Reading an antibody interface with HPr

A glutamate projected from a helix of the target and, in the starting model, met an arginine of the antibody. The target was the phosphocarrier protein HPr from Bacillota, and the binder was an antibody Fv. Every structure and outcome here came from computation, not from measurement.

Target sequence: MIQFQVTVMVEGGLHARPAALLVNRAAQSQSKITLNKGDKQADGRSILGIMTLGVSQGDSLTVRVEGSDEEHVAEVIQQMFSHSL

Starting binder: VH: EVQLQESGPSLVKPSQTLSLTCSVTGDSITYGRWSWIRKFPGNKLEYMGYIYYDGNTYYHPSLKSRISITRDTSKNQHYLQLSSVTTEDTATYYCANEAFGYWGEGTLVTVSA VL: DIVLTQSPATLSVTPGDSVSLSCRASQSVFNNLHWYQQKSHESPRLLIKYASTLHSGIPSRFSGSGSGTDFTLSINSVETEDFGMYFCQQRNPQSSTFGGGTKLEIK

The predicted pose of the binder on its target:
Amino acid sequence: MIQFQVTVMVEGGLHARPAALLVNRAAQSQSKITLNKGDKQADGRSILGIMTLGVSQGDSLTVRVEGSDEEHVAEVIQQMFSHSL
Amino acid sequence: EVQLQESGPSLVKPSQTLSLTCSVTGDSITYGRWSWIRKFPGNKLEYMGYIYYDGNTYYHPSLKSRISITRDTSKNQHYLQLSSVTTEDTATYYCANEAFGYWGEGTLVTVSA
Amino acid sequence: DIVLTQSPATLSVTPGDSVSLSCRASQSVFNNLHWYQQKSHESPRLLIKYASTLHSGIPSRFSGSGSGTDFTLSINSVETEDFGMYFCQQRNPQSSTFGGGTKLEIK
């Protein structure tokens, strides 16, 4: 299990387009991906769950990745938040 | 088996640009962060920056005005350029994908007038 | 920047002793904390990834523990080949930093 914090950089937060990018990447993985904003939690494969987190630009999220490809998936997600989200 | 090897000059004059090459053999670069890390006299490690497989870069803020990391995927190589060097840039320079335990042998670069 | 403070700076032991090395982060890095060994004239060697996961090929006398801000590398029954420098690293995607190191030396 790998856990890390990311900062949301995309203007407008995790709205439909950024959320879809993340869901599409999660769908390509064999790991369970969980996003937390404080006490709110979302499945990384649930576009509605991600959007319901209410994430704005500059917010911090905790990401948890657990599975057979967790090291690779965690790296890709970190890169997405560093450069695209 | 993945192997990394640094190459470039061992002596550079102040104000010049330090240019190093990392050659990767044994497998192609397919994922992760391809990092440059340096060790100063006194055993202090500094993370300089990375190029990600897709071409995105990160640079340490203290180096951001002087550093460039680039790649040539057809040669399976990535490159460090550090401009306007001073004697304080004297260090052993490593290329690495350290998250997977891949490190080059390191190359000592001395900046001296 | 996340500052990693390693202690002690130098630890002198006899082979067969069990030791613990500390790494403290200035803010939470969760489990994104990794340990390396570096012997004289060698490149760093990955020991522990994600606080507690032993890297492939590393002897089981090495172990890691901790989360958040306080981390420990433990060596059970130090062997002569274990002497050298030990570094912790955090790998935040917007920043990565190393600790100042602990020198493990023969008493």

Heavy and light chain residues carry the prefixes H: and L:, and target residues carry none. Numbering is sequential along each chain and follows no antibody scheme. Each variant was made from, and compared with, the best design so far, called the template.

The first variant combined H:Y52V, H:N56V and L:R91D. H:Y52 had rested against E75 and Q79, H:N56 against H83, and L:R91 had grazed E75 and Q78. This variant was predicted to be a far weaker binder than the template. It could not be placed reliably, but a lost aromatic surface and a new negative charge near E75 were both plausible causes.

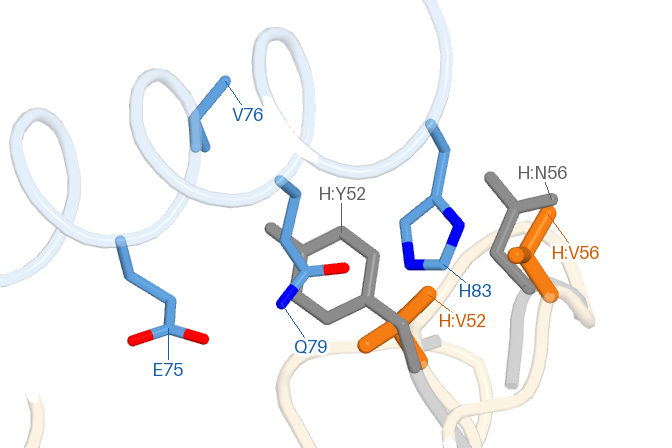
H:Y52V and H:N56V laid onto the template's pose, with old side chains gray, new ones orange, and target residues E75, V76, Q79 and H83 blue. Each close-up shows one of several predicted models, with close polar atoms joined by dashes; the description keeps to bonds found in a majority of the models.

Next came H:R33K, H:Y52S and L:F30L. H:R33 had formed the salt bridge with E75, H:Y52 had covered E75 and Q79, and L:F30 had lain across the strand residues Q3, F4, Q5 and T62. The replacements were expected to weaken binding. No dependable structure emerged. Lysine kept the charge, so the lost rings or arginine's particular shape may have mattered.

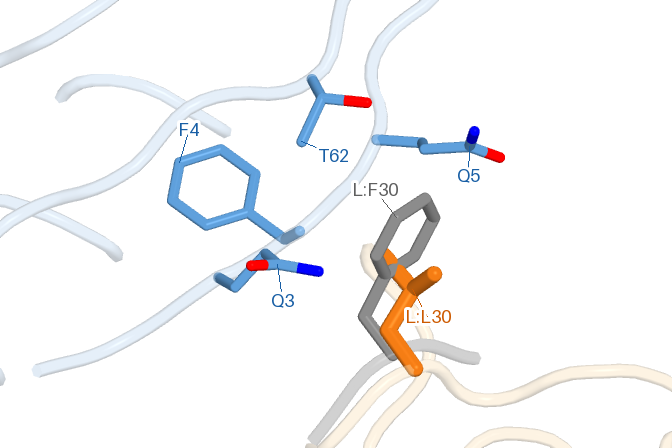
L:F30L beside Q3, F4, Q5 and T62.

L:F30G alone removed the ring lying over Q3, F4, Q5 and T62. Predicted affinity went sharply down. The bound arrangement was uncertain, but this patch of sheet probably needed a broad side chain to cover it.

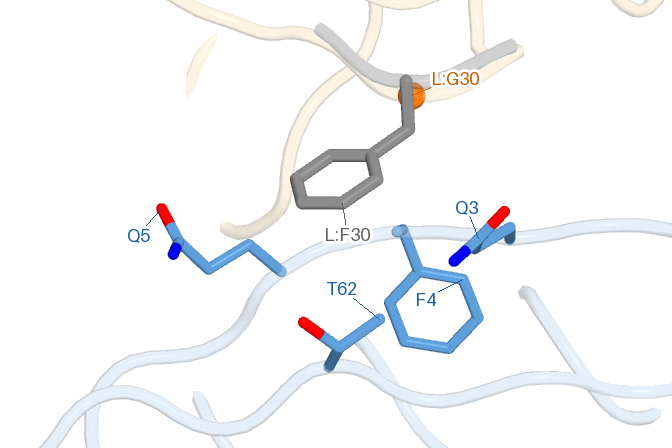
L:F30G on the template's pose, with Q3, F4, Q5 and T62.

L:S28E put an acid in place of a serine that had no lasting contact with the target. Against the template, modelled binding was stronger, and the replacement was carried forward. The glutamate made no lasting contact either, so contacts did not explain the gain.

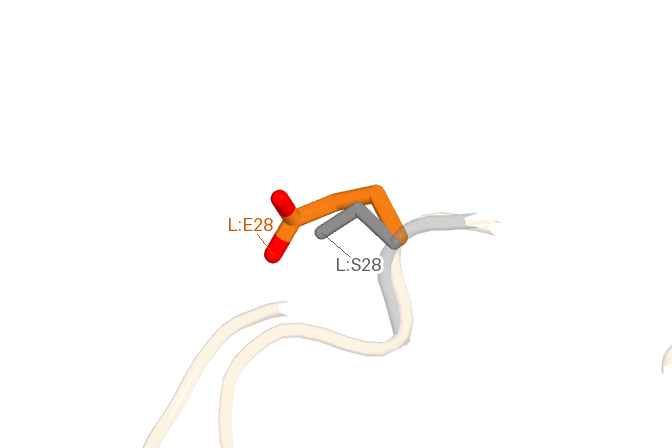
L:S28E, with no target residue near enough to draw.

H:Y50G, H:Y52L, L:Y50D and L:R91W were tried together. H:Y50 had hydrogen-bonded to Q79, H:Y52 had met E75 and Q79, L:Y50 had leaned on I2 and E71, and L:R91 had brushed Q78. Placed in the template, they shifted predicted binding very unfavorably. Without a trustworthy structure, the removal of three tyrosines and the new acid near E71 remained only suspects.

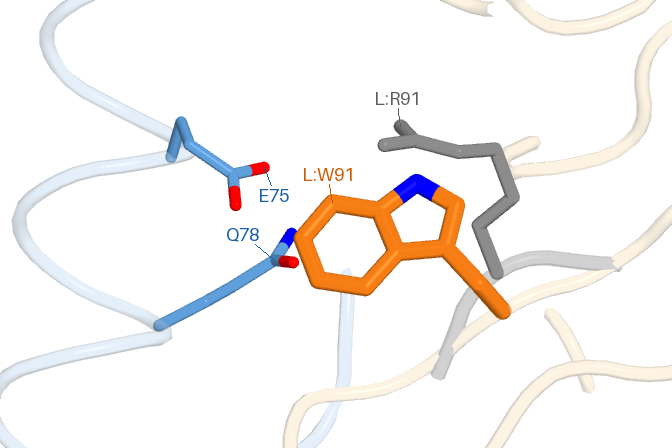
L:R91W on the template's pose, with E75 and Q78.

The next variant carried H:S28I, H:G32L, H:D54E and H:T57L. Of the old residues, only H:T57 had reached the target, just grazing H83. This variant was predicted to be a stronger binder and became the template. H:L57 likewise only grazed H83 and the others made no stable contact, leaving the gain unexplained and no single replacement to credit.

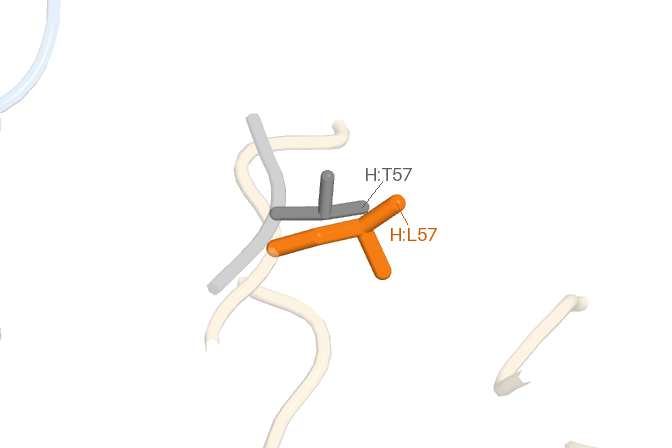
H:T57L, with no target residue close enough to show.

H:N56L replaced an asparagine that had hydrogen-bonded to Q79 and H83 while resting against the histidine. It was expected to weaken binding greatly. Leucine still lay against H83, but the hydrogen bonds were gone. Since the two side chains are similar in size, the polar amide was probably what counted.

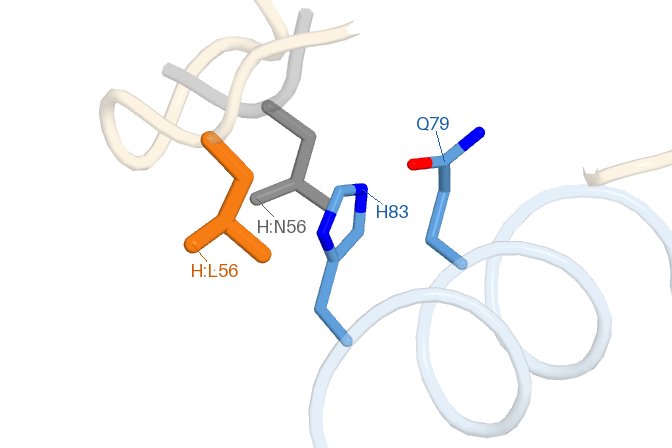
H:N56L beside Q79 and H83.

L:V29I enlarged a valine that had lightly touched Q3. Predicted affinity stayed about level, and the template was kept. The isoleucine had no persistent contact, while L:Q94 gained a hydrogen bond to the S82 backbone, apparently with little net effect.

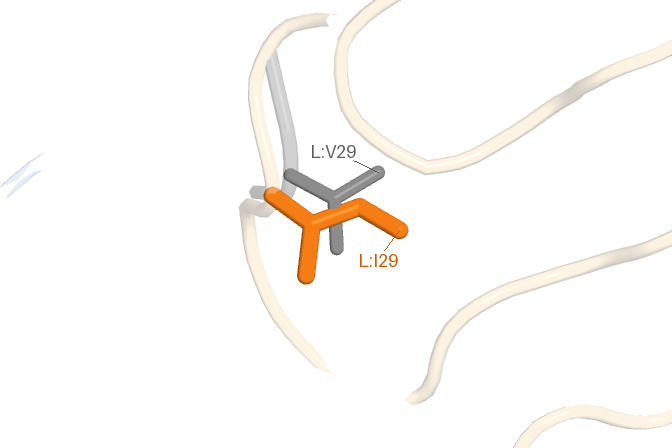
L:V29I, with no target residue in drawing range.

H:Y31F removed the hydroxyl from a tyrosine lying against H72. Compared with the template, computed binding was roughly equivalent, so the tyrosine stayed. Phenylalanine did not hold the H72 contact, which suggested that it had contributed little.

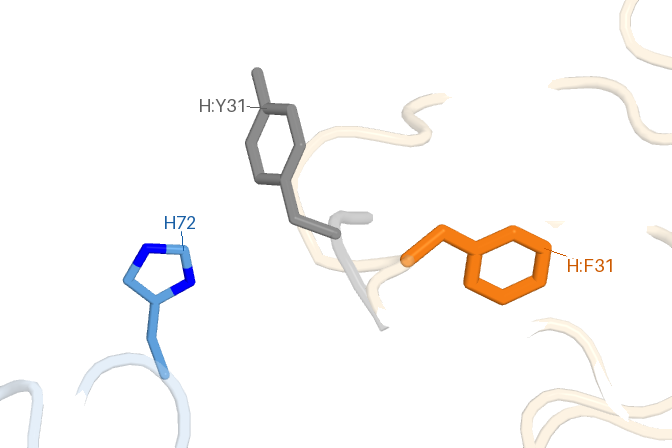
H:Y31F beside target residue H72.

H:Y50P, H:A99L and L:F30W came together. H:Y50 had hydrogen-bonded to Q79, H:A99 had brushed E71, and L:F30 had covered Q3, F4, Q5 and T62. Placed in the template, they shifted predicted binding favorably, and all were carried forward.

The binder settled into a different position. L:W30 covered Q3, Q5 and T62, while H:P50 and H:L99 had no lasting contacts. H:L32 now leaned on V76 and hydrogen-bonded to E75 through its own backbone. H:R33 traded its E75 salt bridge for a hydrogen bond to Q78, and H:N56 no longer rested on H83. The larger ring or the new fit along the helix may have helped, but the replacements were not tested separately.

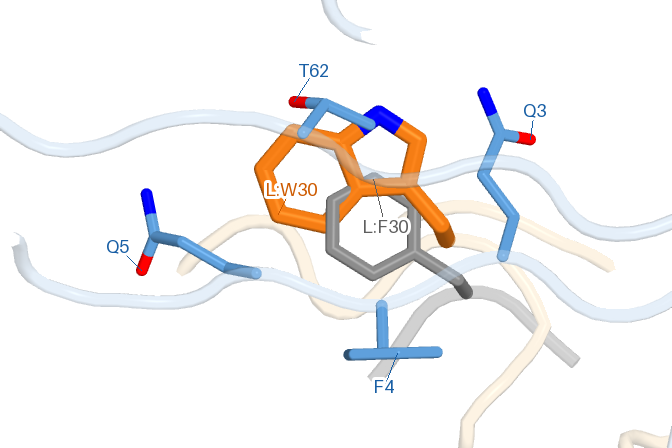
L:F30W with Q3, F4, Q5 and T62.

Another variant joined H:Y53S, H:L57F, L:V29L and L:N92Y. The H:Y53 backbone had bonded to Q79, and H:L57 had paired backbones with S82 while touching H83. L:V29 had grazed Q3, and L:N92 had grazed Q5 and Q78. This variant was modelled as a far weaker binder. H:S53 and H:F57 lost their contacts, L:L29 still grazed Q3, and L:Y92 reached F4. Despite some gains elsewhere, H:L32 let go of E75 and H:R33 lost its bond to Q78, suggesting a poorer fit on the helix.

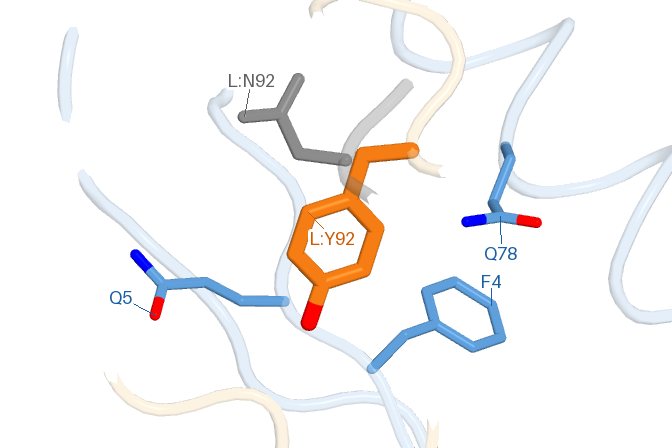
L:N92Y with F4, Q5 and Q78.

L:V29I was then tried in the newer template, where the valine still skimmed Q3. It was expected to weaken binding. Isoleucine skimmed Q3 too, so contacts offered no explanation. A replacement that had been neutral in one background was costly in another.

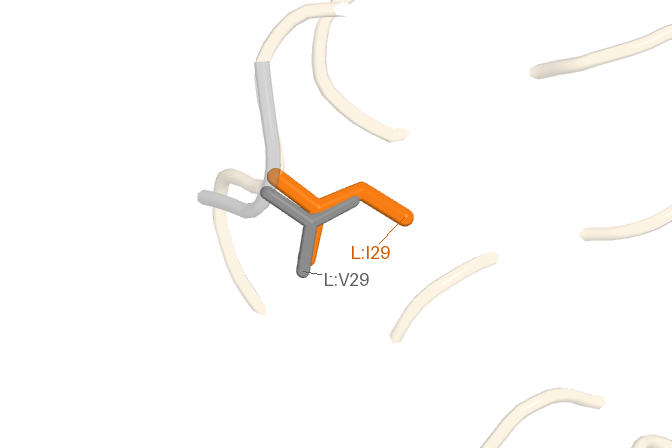
L:V29I, with no target residue near enough to appear.

H:R33T, L:W30G and L:T53S followed. H:R33 had lain against E75 and bonded to Q78, L:W30 had covered Q3, Q5 and T62, and L:T53 had made no regular contact. Predicted affinity fell steeply. No reliable structure resulted, though shortening side chains over both helix and sheet probably removed support on both sides.

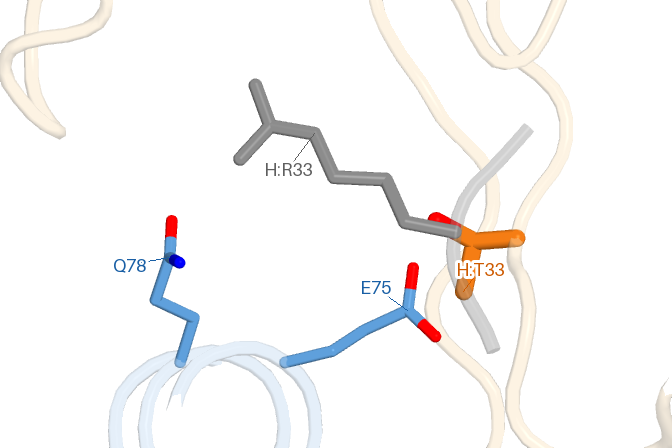
H:R33T on the template's pose, with E75 and Q78.

H:Y52T alone replaced the ring spanning Q78, Q79 and S82. Against the template, computed binding was far weaker. Threonine reached only Q79, and H:L32 lost its hold on E75 and V76, although L:R91 gained a salt bridge with E75. The tyrosine probably both covered the helix and kept the neighboring loop seated.

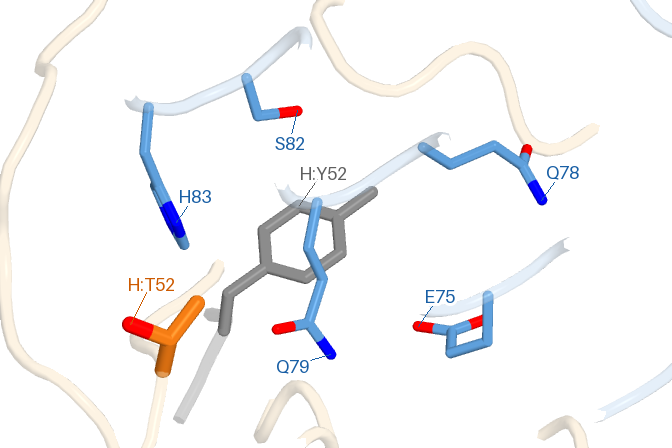
H:Y52T with E75, Q78, Q79, S82 and H83.

H:Y52H, H:F100V and L:Y50F altered three rings. H:Y52 had spanned Q78, Q79 and S82, H:F100 had met E71, and L:Y50 had rested on I2. Introduced into the template, they moved predicted binding far in the unfavorable direction. The complex could not be modelled with confidence. Histidine may have been too small to stand in for tyrosine, but the other replacements could also have been responsible.

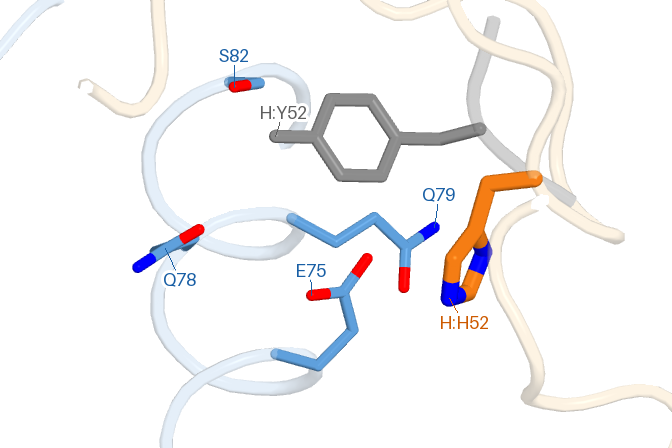
H:Y52H with E75, Q78, Q79 and S82.

L:W30G by itself removed the indole from Q3, Q5 and T62. This variant was predicted to be a weaker binder. Glycine merely brushed Q3. Other light chain residues gained contacts, but the H:L32 and H:E54 backbones lost their bonds to E75 and Q79. As with L:F30G, the likely cause was an uncovered sheet, here with effects reaching the helix.

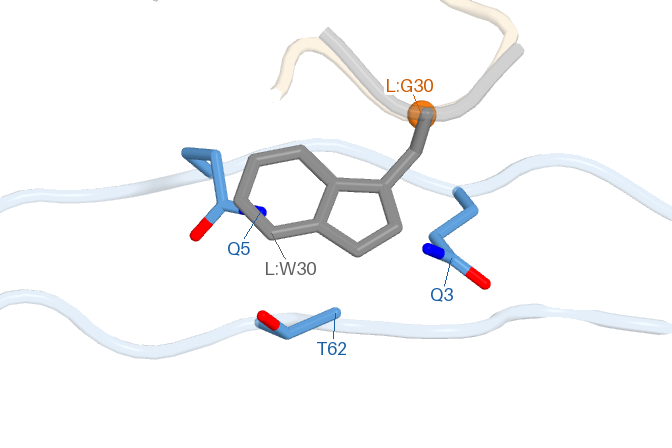
L:W30G beside Q3, Q5 and T62.

H:R33T, H:P50Y and L:W30G restored an original tyrosine while shortening two side chains. H:R33 had engaged E75 and Q78, H:P50 had held no stable contact, and L:W30 had covered Q3, Q5 and T62. The combination was expected to weaken binding greatly. Its placement was uncertain, and the returning tyrosine evidently did not make up for the other changes.

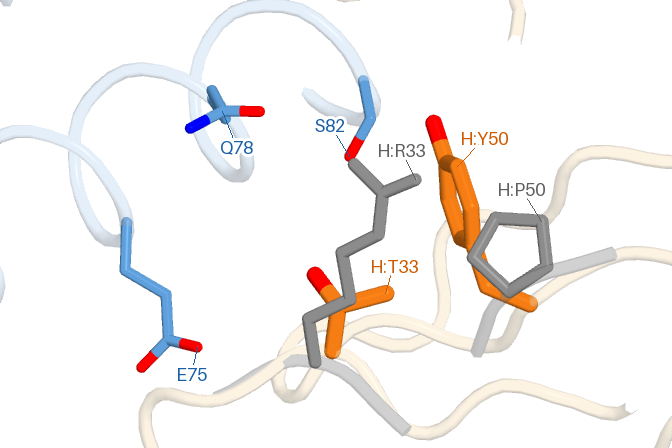
H:R33T and H:P50Y on the template's pose, with E75, Q78 and S82.

H:L57T, H:N97Y and L:Q94R were also combined. H:L57 had held the S82 backbone and touched H83, H:N97 had grazed E75, and L:Q94 had bonded to the F81 backbone. Predicted affinity went down. L:R94 lay against M9 and S82 and bonded to the S82 backbone, but H:T57 and H:Y97 made no lasting contacts. H:L32, H:R33 and H:Y52 each lost a helix contact, which may have outweighed the gains nearby.

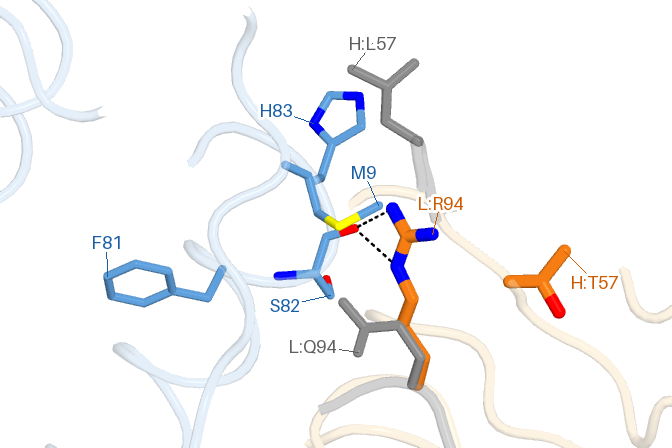
L:Q94R and H:L57T with M9, F81, S82 and H83.

The best design overall carried H:S28I, H:G32L, H:Y50P, H:D54E, H:T57L, H:A99L, L:S28E and L:F30W. It was predicted to bind far better than the start, and its interface was modelled with confidence.

Final binder: VH: EVQLQESGPSLVKPSQTLSLTCSVTGDIITYLRWSWIRKFPGNKLEYMGPIYYEGNLYYHPSLKSRISITRDTSKNQHYLQLSSVTTEDTATYYCANELFGYWGEGTLVTVSA VL: DIVLTQSPATLSVTPGDSVSLSCRASQEVWNNLHWYQQKSHESPRLLIKYASTLHSGIPSRFSGSGSGTDFTLSINSVETEDFGMYFCQQRNPQSSTFGGGTKLEIK

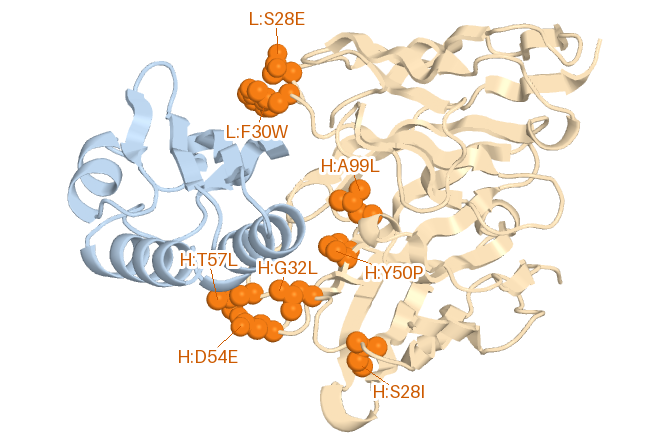
The final complex, with the target pale blue, the binder pale orange, and side chains that differ from the start as orange spheres.

The predictions favored a large aromatic side chain on each part of the site: tryptophan or phenylalanine at L:30 over Q3, Q5 and T62, and tyrosine at H:52 over Q78, Q79 and S82. They also favored designs with leucine at H:32 and arginine at H:33 against E75, although neither was tested alone. In the best model, the backbones of H:Y53, H:E54, H:L57 and H:Y58 hydrogen-bonded to Q79, S82 or H83, and H:Y58 covered M9 and the target's C-terminal residues. L:N31 bonded to the M1 and Q3 backbone, and L:K49 paired its charge with E71.

The predictions argued against shrinking the rings at L:30 and H:52, against making H:N56 nonpolar while its amide was bonded to the target, and against enlarging L:V29 in the final background. New contacts elsewhere did not rescue variants that loosened the heavy chain's modelled hold on the helix.